Scientist: The target is Interleukin-1: MQRGKDPHERAKNAKGYILCPYPYICILTFSTGLSVIRPIVGNIQDNNHLVWVLQGQTLISVPGKHGKVPVTIALTPCKHPEALEKDRGNPVYLGLKEPQFCLLCTKVEDQPTLKLTEQNIMDLYNQAEPVKPFLFYHNQSGTTSTFESVAFPGWFIAVCSKGDCSLILTQELGQTYTTDFKFTVLA

The starting nanobody, numbered sequentially like the target, is: EVQLVESGGGLVQAGGSLRLFCAASGFTISNYFMAWLRQAPGKRREWVAYIIIKSYTEYADSVRDRFTISRDNAKNTVSLQMNSLKPEDTAIYFCAALSASSAVDLSSADDYDHWGQGTQVTVSS

Folding the sequences together gives this model.
Amino acid sequence: MQRGKDPHERAKNAKGYILCPYPYICILTFSTGLSVIRPIVGNIQDNNHLVWVLQGQTLISVPGKHGKVPVTIALTPCKHPEALEKDRGNPVYLGLKEPQFCLLCTKVEDQPTLKLTEQNIMDLYNQAEPVKPFLFYHNQSGTTSTFESVAFPGWFIAVCSKGDCSLILTQELGQTYTTDFKFTVLA
Amino acid sequence: EVQLVESGGGLVQAGGSLRLFCAASGFTISNYFMAWLRQAPGKRREWVAYIIIKSYTEYADSVRDRFTISRDNAKNTVSLQMNSLKPEDTAIYFCAALSASSAVDLSSADDYDHWGQGTQVTVSS
Repeated sequence: MQRGKDPHERAKNAKGYILCPYPYICILTFSTGLSVIRPIVGNIQDNNHLVWVLQGQTLISVPGKHGKVPVTIALTPCKHPEALEKDRGNPVYLGLKEPQFCLLCTKVEDQPTLKLTEQNIMDLYNQAEPVKPFLFYHNQSGTTSTFESVAFPGWFIAVCSKGDCSLILTQELGQTYTTDFKFTVLA
Repeated sequence: EVQLVESGGGLVQAGGSLRLFCAASGFTISNYFMAWLRQAPGKRREWVAYIIIKSYTEYADSVRDRFTISRDNAKNTVSLQMNSLKPEDTAIYFCAALSASSAVDLSSADDYDHWGQGTQVTVSS
């Protein structure tokens, strides 16, 4: 819990403190009773130590290499999980911290497909109702996480095990693709 | 009472352009996914385009790169700019809305909650 000497004190005496009551979100609360939700940001990799990089408007999975900067992932919870299936995991929005893109799932030629589009993640969070194409059920088992499409149950974010491939949605849990990721929180 | 009202239809020669408008009343479109669908004589209704949130759009293959859907949440309107029109674009065009929490397959003509009466577009050769 932080208090006092916040750089935002130029905003007229607003005392703020940060409280993280959920695994996915921190709340900056000012002395006026105003609270601001912040996305959690972090790094992501798979069990083969592949990281995600942005190439054009596509996320690809690559070995960590000099000259390639991994993306920083932004994550917020859905604040209305009661409108979604219970017991399937924690519904979250996923995006990049920079640029402000979000992941979504839509059909292309009748196939659930992972897309990346310009979208402020907090605008999704602040919608009155869940925005299902942008939602994923986050499940953790030990240190690993999976992300299942809310719009297309049974379809998971995946990368190819060999690396140097685009992120996809898949129903195949196994050897060609991995759906297990390690998300390491930075803030 | 919920209403969607389309306008801007008419007769245009092949290669021409039209802009359709859809005005919503009785609800705010900011919480809805909005779409245009069309029905040619003797054919099933088909989707044309949808827009979710501010800017994510998808188009039927037959209209991609010729049509542009947009929304103005402040005016509570949706529009469809139609360029390079062809005789096969002749149809009644409908504006439709679906709650953001219900959206699963926005390209299905069967899933929308609210519909307008439609506006006729006729493209002559």

Colleague: All structures and effects on binding here are computed, not measured.

Scientist: What happens with binder Glu58 to Thr, in CDR2?

Colleague: Glu58 forms a salt bridge with target Lys115. The mutation is disfavored by the calculation, so the starting design remains the baseline. The variant has no reliable pose, but a short, neutral threonine presumably cannot replace that charge pair.

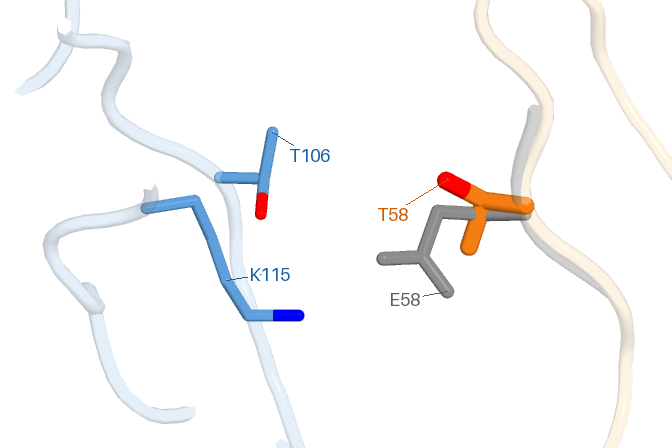
Binder Glu58 to Thr is overlaid on the earlier pose, with the old side chain gray, the new one orange, and target Thr106 and Lys115 blue. Dashes in these pictures mark polar contacts in a single prediction; the description keeps to bonds found in a majority of the models.

Scientist: And binder Asp105 to Gln, in CDR3?

Colleague: Asp105 rests against target Lys107 and forms a salt bridge with it, though the target's like-charged Asp110 is nearby. The predicted effect is negative. The new contacts are uncertain, but losing the attraction to lysine may outweigh any relief from repulsion.

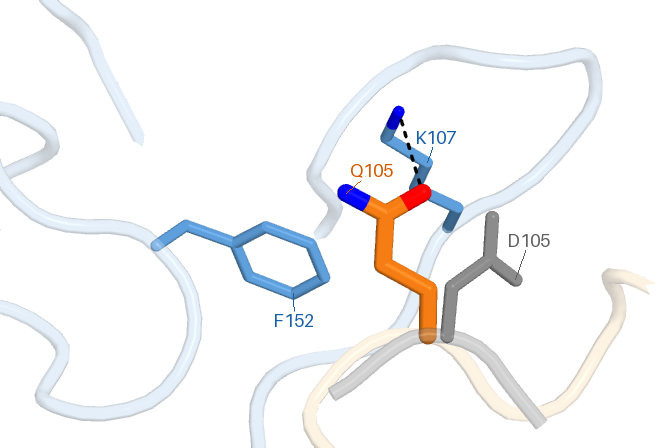
Binder Asp105 to Gln is shown with target Lys107 and Phe152.

Scientist: What about Ser101 to Phe in the same binder loop?

Colleague: Ser101 touches and hydrogen-bonds to target Glu129, and has a backbone hydrogen bond with target Lys132. This variant underperforms badly in silico. It cannot be placed with confidence; a rigid, hydrophobic ring may suit these charged neighbors poorly.

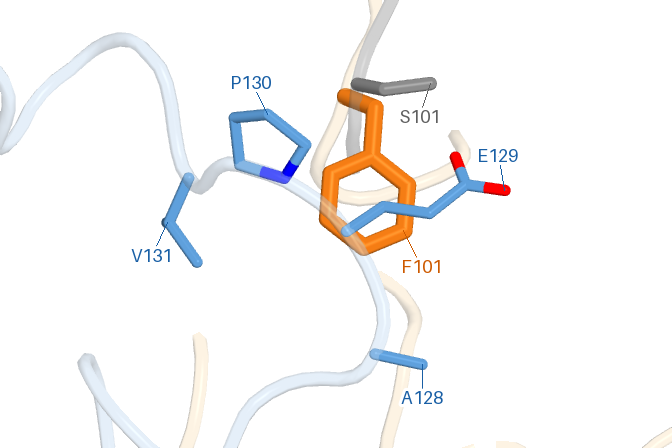
Binder Ser101 to Phe appears beside target Ala128, Glu129, Pro130 and Val131.

Scientist: How does binder Ile52 to Trp fare?

Colleague: This CDR2 isoleucine lies against target Pro133. The calculation strongly disfavors tryptophan. No dependable pose emerges, but the indole may be too large for a spot that isoleucine already fills.

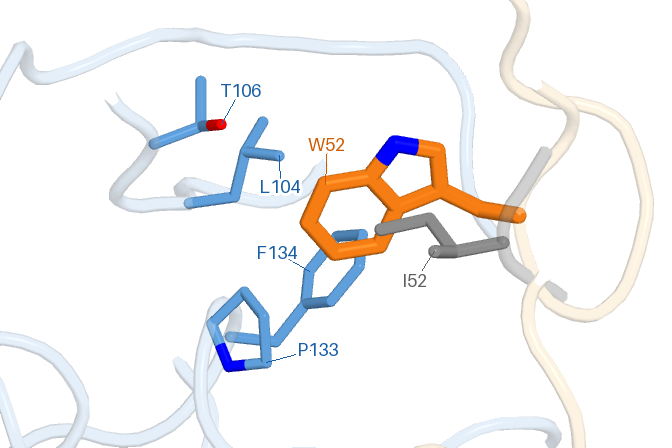
Binder Ile52 to Trp is drawn with target Leu104, Thr106, Pro133 and Phe134.

Scientist: What does binder Ser101 to Tyr do?

Colleague: It replaces the serine that bonds to target Glu129 and Lys132, and the predicted effect is strongly negative. The geometry is unresolved, but adding a hydroxyl apparently does not make an aromatic ring acceptable here.

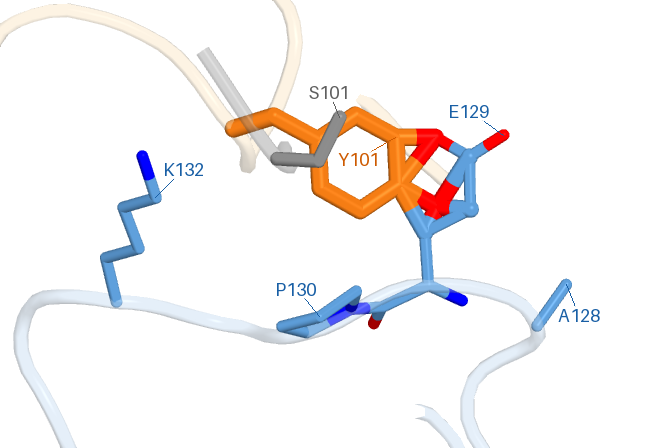
Binder Ser101 to Tyr is shown near target Ala128, Glu129, Pro130 and Lys132.

Scientist: And binder Glu58 to Trp?

Colleague: The glutamate pairs with target Lys115. Tryptophan is heavily disfavored by the calculation. Its contacts cannot be assigned, but it removes the charge as threonine does, and its bulk could explain the larger penalty.

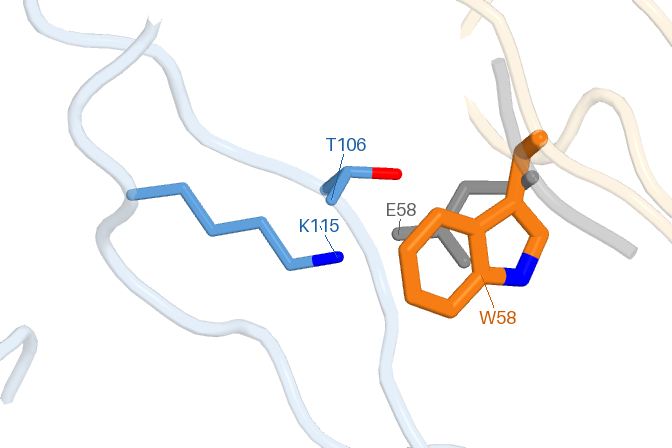
Binder Glu58 to Trp appears with target Thr106 and Lys115.

Scientist: In the binder's CDR1, what about Asn31 to Tyr?

Colleague: Asn31 only grazes target Gln127 and Ala128. The variant underperforms in silico. With no trustworthy pose and so little contact to lose, the cause is unclear.

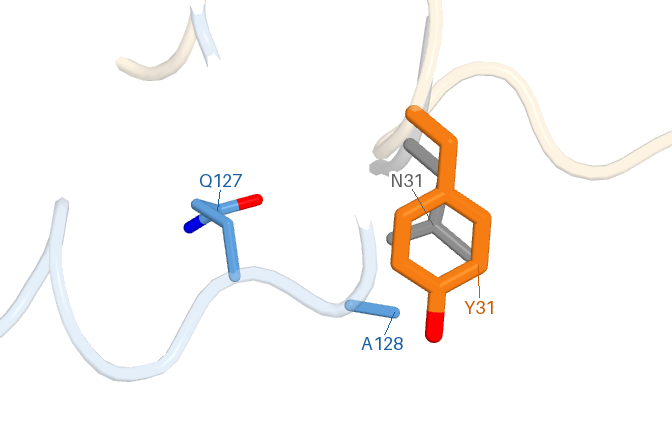
Binder Asn31 to Tyr is drawn beside target Gln127 and Ala128.

Scientist: What comes of binder Ile53 to Thr?

Colleague: Ile53, in CDR2, leans on target Gln127 and Val131. The mutation has a negative predicted effect. Placement is uncertain, though a smaller, more polar side chain probably covers the valine less well.

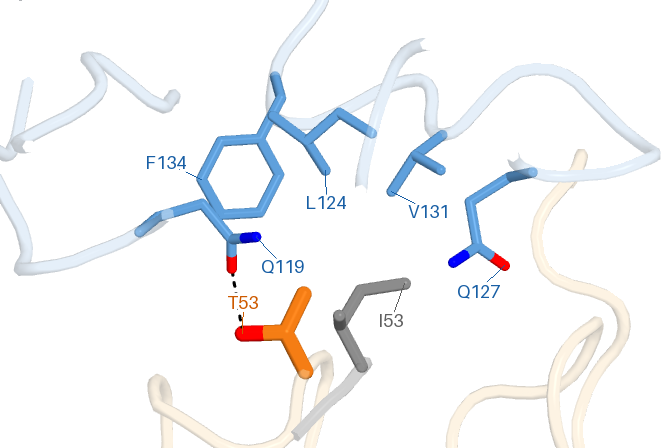
Binder Ile53 to Thr is shown among target Gln119, Leu124, Gln127, Val131 and Phe134.

Scientist: How about binder Ser101 to His?

Colleague: The serine's partners are again target Glu129 and Lys132. Histidine is disfavored by the calculation, though less than phenylalanine or tyrosine. There is no firm pose, but a smaller, polar ring may be less of a mismatch.

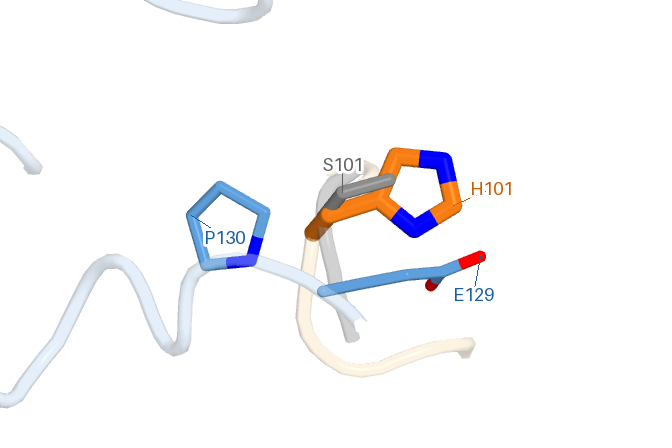
Binder Ser101 to His appears next to target Glu129 and Pro130.

Scientist: And binder Ile53 to Gly?

Colleague: That removes the side chain touching target Gln127 and Val131. It underperforms in silico, leaving the starting design as the baseline. The structure is uncertain, but together with threonine it suggests that hydrophobic bulk is useful here.

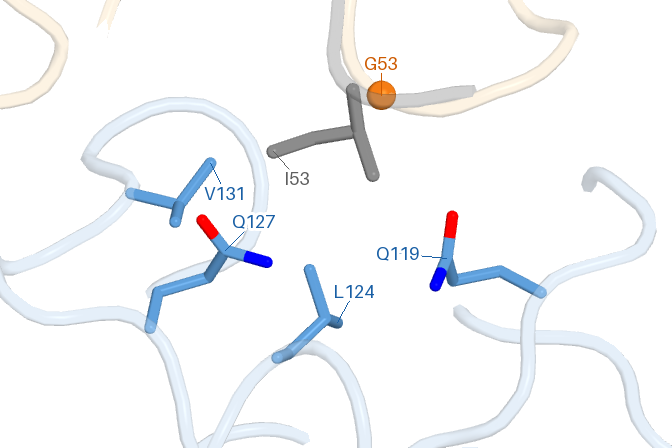
Binder Ile53 to Gly is overlaid on the earlier pose with target Gln119, Leu124, Gln127 and Val131.

Scientist: What happens with binder Ala100 to Phe?

Colleague: Ala100, in CDR3, makes only faint contact with the target from Glu129 through Lys132. The mutation is favored by the calculation and enters the baseline. Phe100 packs against target Gln127 and Val131, while binder Ile53 gains contact with target Leu124. Better coverage of the nonpolar patch around Val131 is the likely benefit.

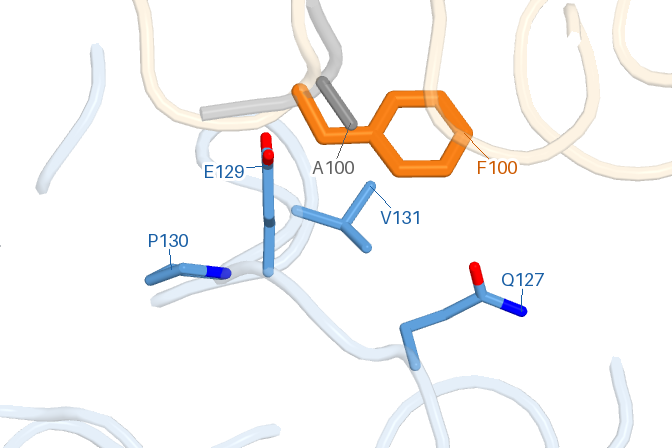
Binder Ala100 to Phe is shown with target Gln127, Glu129, Pro130 and Val131.

Scientist: With Phe100 in place, what does binder Glu58 to Trp do?

Colleague: Glu58 still forms its salt bridge with target Lys115. The predicted effect is strongly negative, so glutamate stays. The variant lacks a credible pose, and the added CDR3 packing seemingly cannot make up for losing the charge pair.

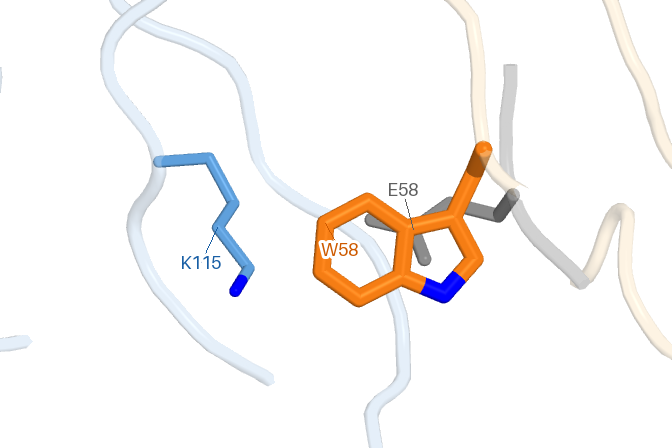
Binder Glu58 to Trp is drawn beside target Lys115.

Scientist: And binder Ser107 to Tyr?

Colleague: This CDR3 serine has no consistent contact with the target. The variant outperforms the baseline by a wide margin in silico and replaces it. Tyr107 lies against target Thr106 and Val108 and hydrogen-bonds to target Lys115, probably bridging a gap that serine cannot span.

The pose also shifts. Binder Asn31, Ile53 and Tyr56 gain contact with target Glu129, Asp123 and Glu118, respectively. Tyr56 leaves target Leu104 and Thr117, and binder Ser101 loses its hydrogen bond to Glu129. Some of the benefit may come from this rearrangement.

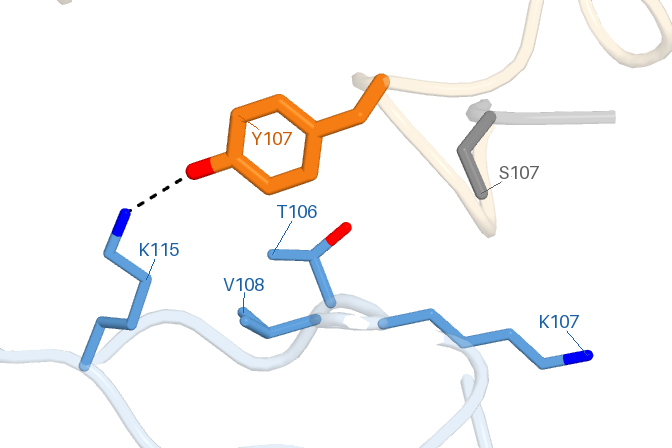
Binder Ser107 to Tyr appears with target Thr106, Lys107, Val108 and Lys115.

Scientist: What about binder Phe100 to Pro?

Colleague: Phe100 now touches target Gln127 and Val131 and shares a backbone hydrogen bond with target Lys132. The predicted effect is about neutral, and the baseline keeps phenylalanine. Proline gives up Gln127 but retains Val131 and the backbone bond, suggesting that aromaticity is not essential.

Changes elsewhere may offset one another. Binder Ile53 gains target Gln119 and Val131, binder Tyr56 trades target Gln119 and Asn120 for Thr117, and binder Asn31 loses target Glu129.

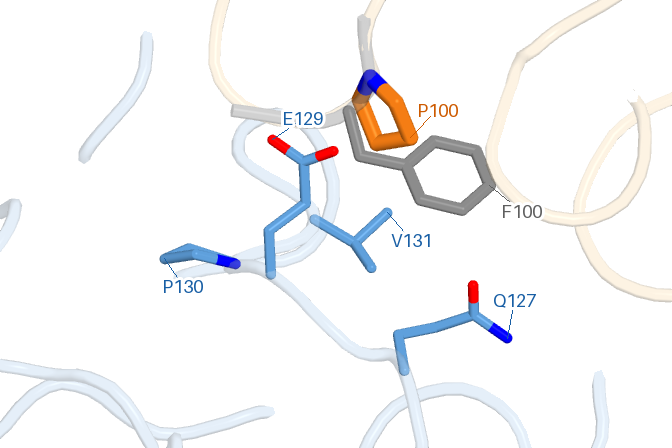
Binder Phe100 to Pro is shown near target Gln127, Glu129, Pro130 and Val131.

Scientist: How does binder Ser101 to Arg fare?

Colleague: In the current pose, Ser101 merely brushes target Glu129, Pro130 and Lys132. The calculation favors arginine, which joins the baseline. Arg101 forms a salt bridge with Glu129 and a backbone-to-backbone hydrogen bond with Pro130. Binder Leu106 also gains packing with target Thr106, while binder Tyr56 loses packing with target Asn120.

A flexible, positive side chain plausibly suits the glutamate better than a ring does, although the ring variants belong to the earlier baseline.

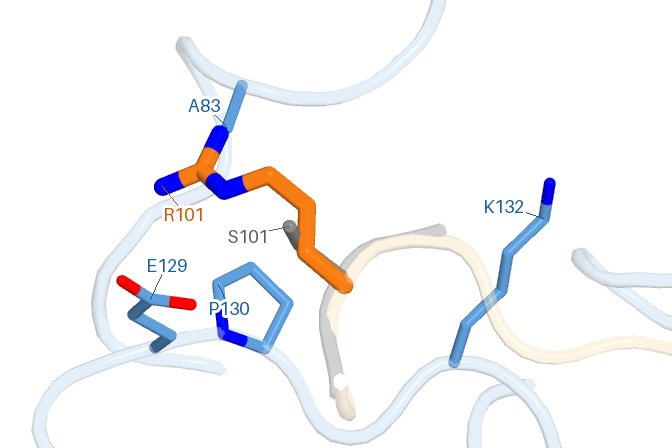
Binder Ser101 to Arg is drawn with target Ala83, Glu129, Pro130 and Lys132.

Scientist: And binder Asp105 to Thr?

Colleague: Asp105 still rests on target Lys107, now without a salt bridge. The variant underperforms severely in silico and is dropped. Threonine keeps that contact, binder Val104 gains a backbone bond with Lys107, and binder Tyr107 gains packing with target Val108 and Lys115. However, binder Arg101 loses its backbone bond to target Pro130.

These contacts do not readily explain so large a penalty. Since glutamine is also disfavored, negative charge near the lysine may matter even without a direct bridge.

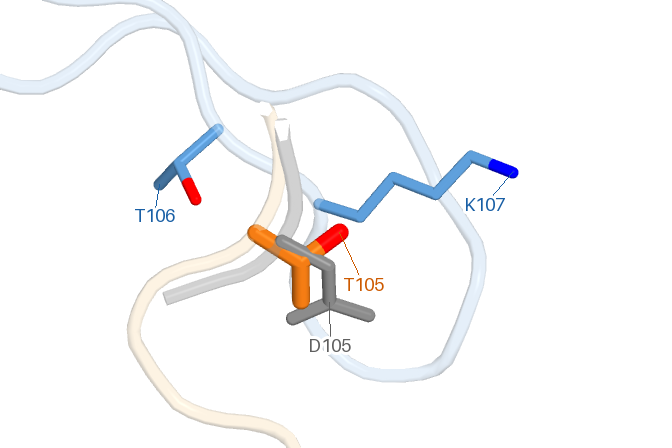
Binder Asp105 to Thr appears beside target Thr106 and Lys107.

Scientist: What does binder Tyr107 to Gln do?

Colleague: In this baseline, Tyr107 hydrogen-bonds to target Lys115. The mutation is strongly disfavored by the calculation, so tyrosine stays. Glutamine bonds instead to the backbone of target Lys107. Binder Ile53 exchanges target Asp123 and Leu124 for Val131, and binder Tyr56 loses target Glu118. Tyrosine's rigid reach to Lys115 may therefore help position CDR2 as well.

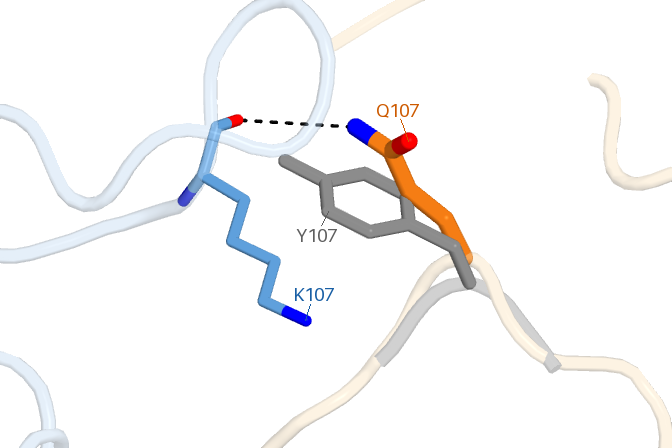
Binder Tyr107 to Gln is shown with target Lys107, with the old binder overlaid on the new pose.

Scientist: Which design comes out best overall?

Colleague: The one combining Ala100 to Phe, Ser101 to Arg and Ser107 to Tyr. It far outperforms the starting nanobody in silico, and its interface is predicted with confidence.

Its sequence is: EVQLVESGGGLVQAGGSLRLFCAASGFTISNYFMAWLRQAPGKRREWVAYIIIKSYTEYADSVRDRFTISRDNAKNTVSLQMNSLKPEDTAIYFCAALSFRSAVDLYSADDYDHWGQGTQVTVSS

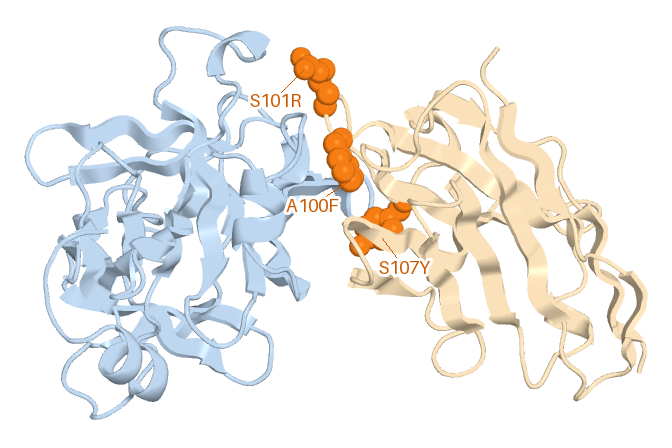
The whole final complex shows the target in pale blue and the binder in pale orange, with side chains that differ from the start as orange spheres.

Scientist: So what does this target want from a binder?

Colleague: The predictions favor complementary charges around a nonpolar patch. That means acidic binder residues at 58 and 105, facing target Lys115 and Lys107, and arginine at 101, facing target Glu129. Tyrosine at binder 107 also reaches Lys115 and gives the largest predicted gain.

For packing, they favor isoleucine at binder 52 and 53, against target Phe134 and Leu124, and a nonpolar residue at 100 over target Val131, where phenylalanine and proline do about equally well. Binder Phe33, Lys54, Tyr56, Ala103, Val104 and Leu106 also line the modelled interface, though no variant tests them.

The binder changes to avoid, by these calculations, are neutralizing 58 or 105, shrinking Ile53, replacing Tyr107 with glutamine, and placing tryptophan at 52, tyrosine at 31 or an aromatic ring at 101.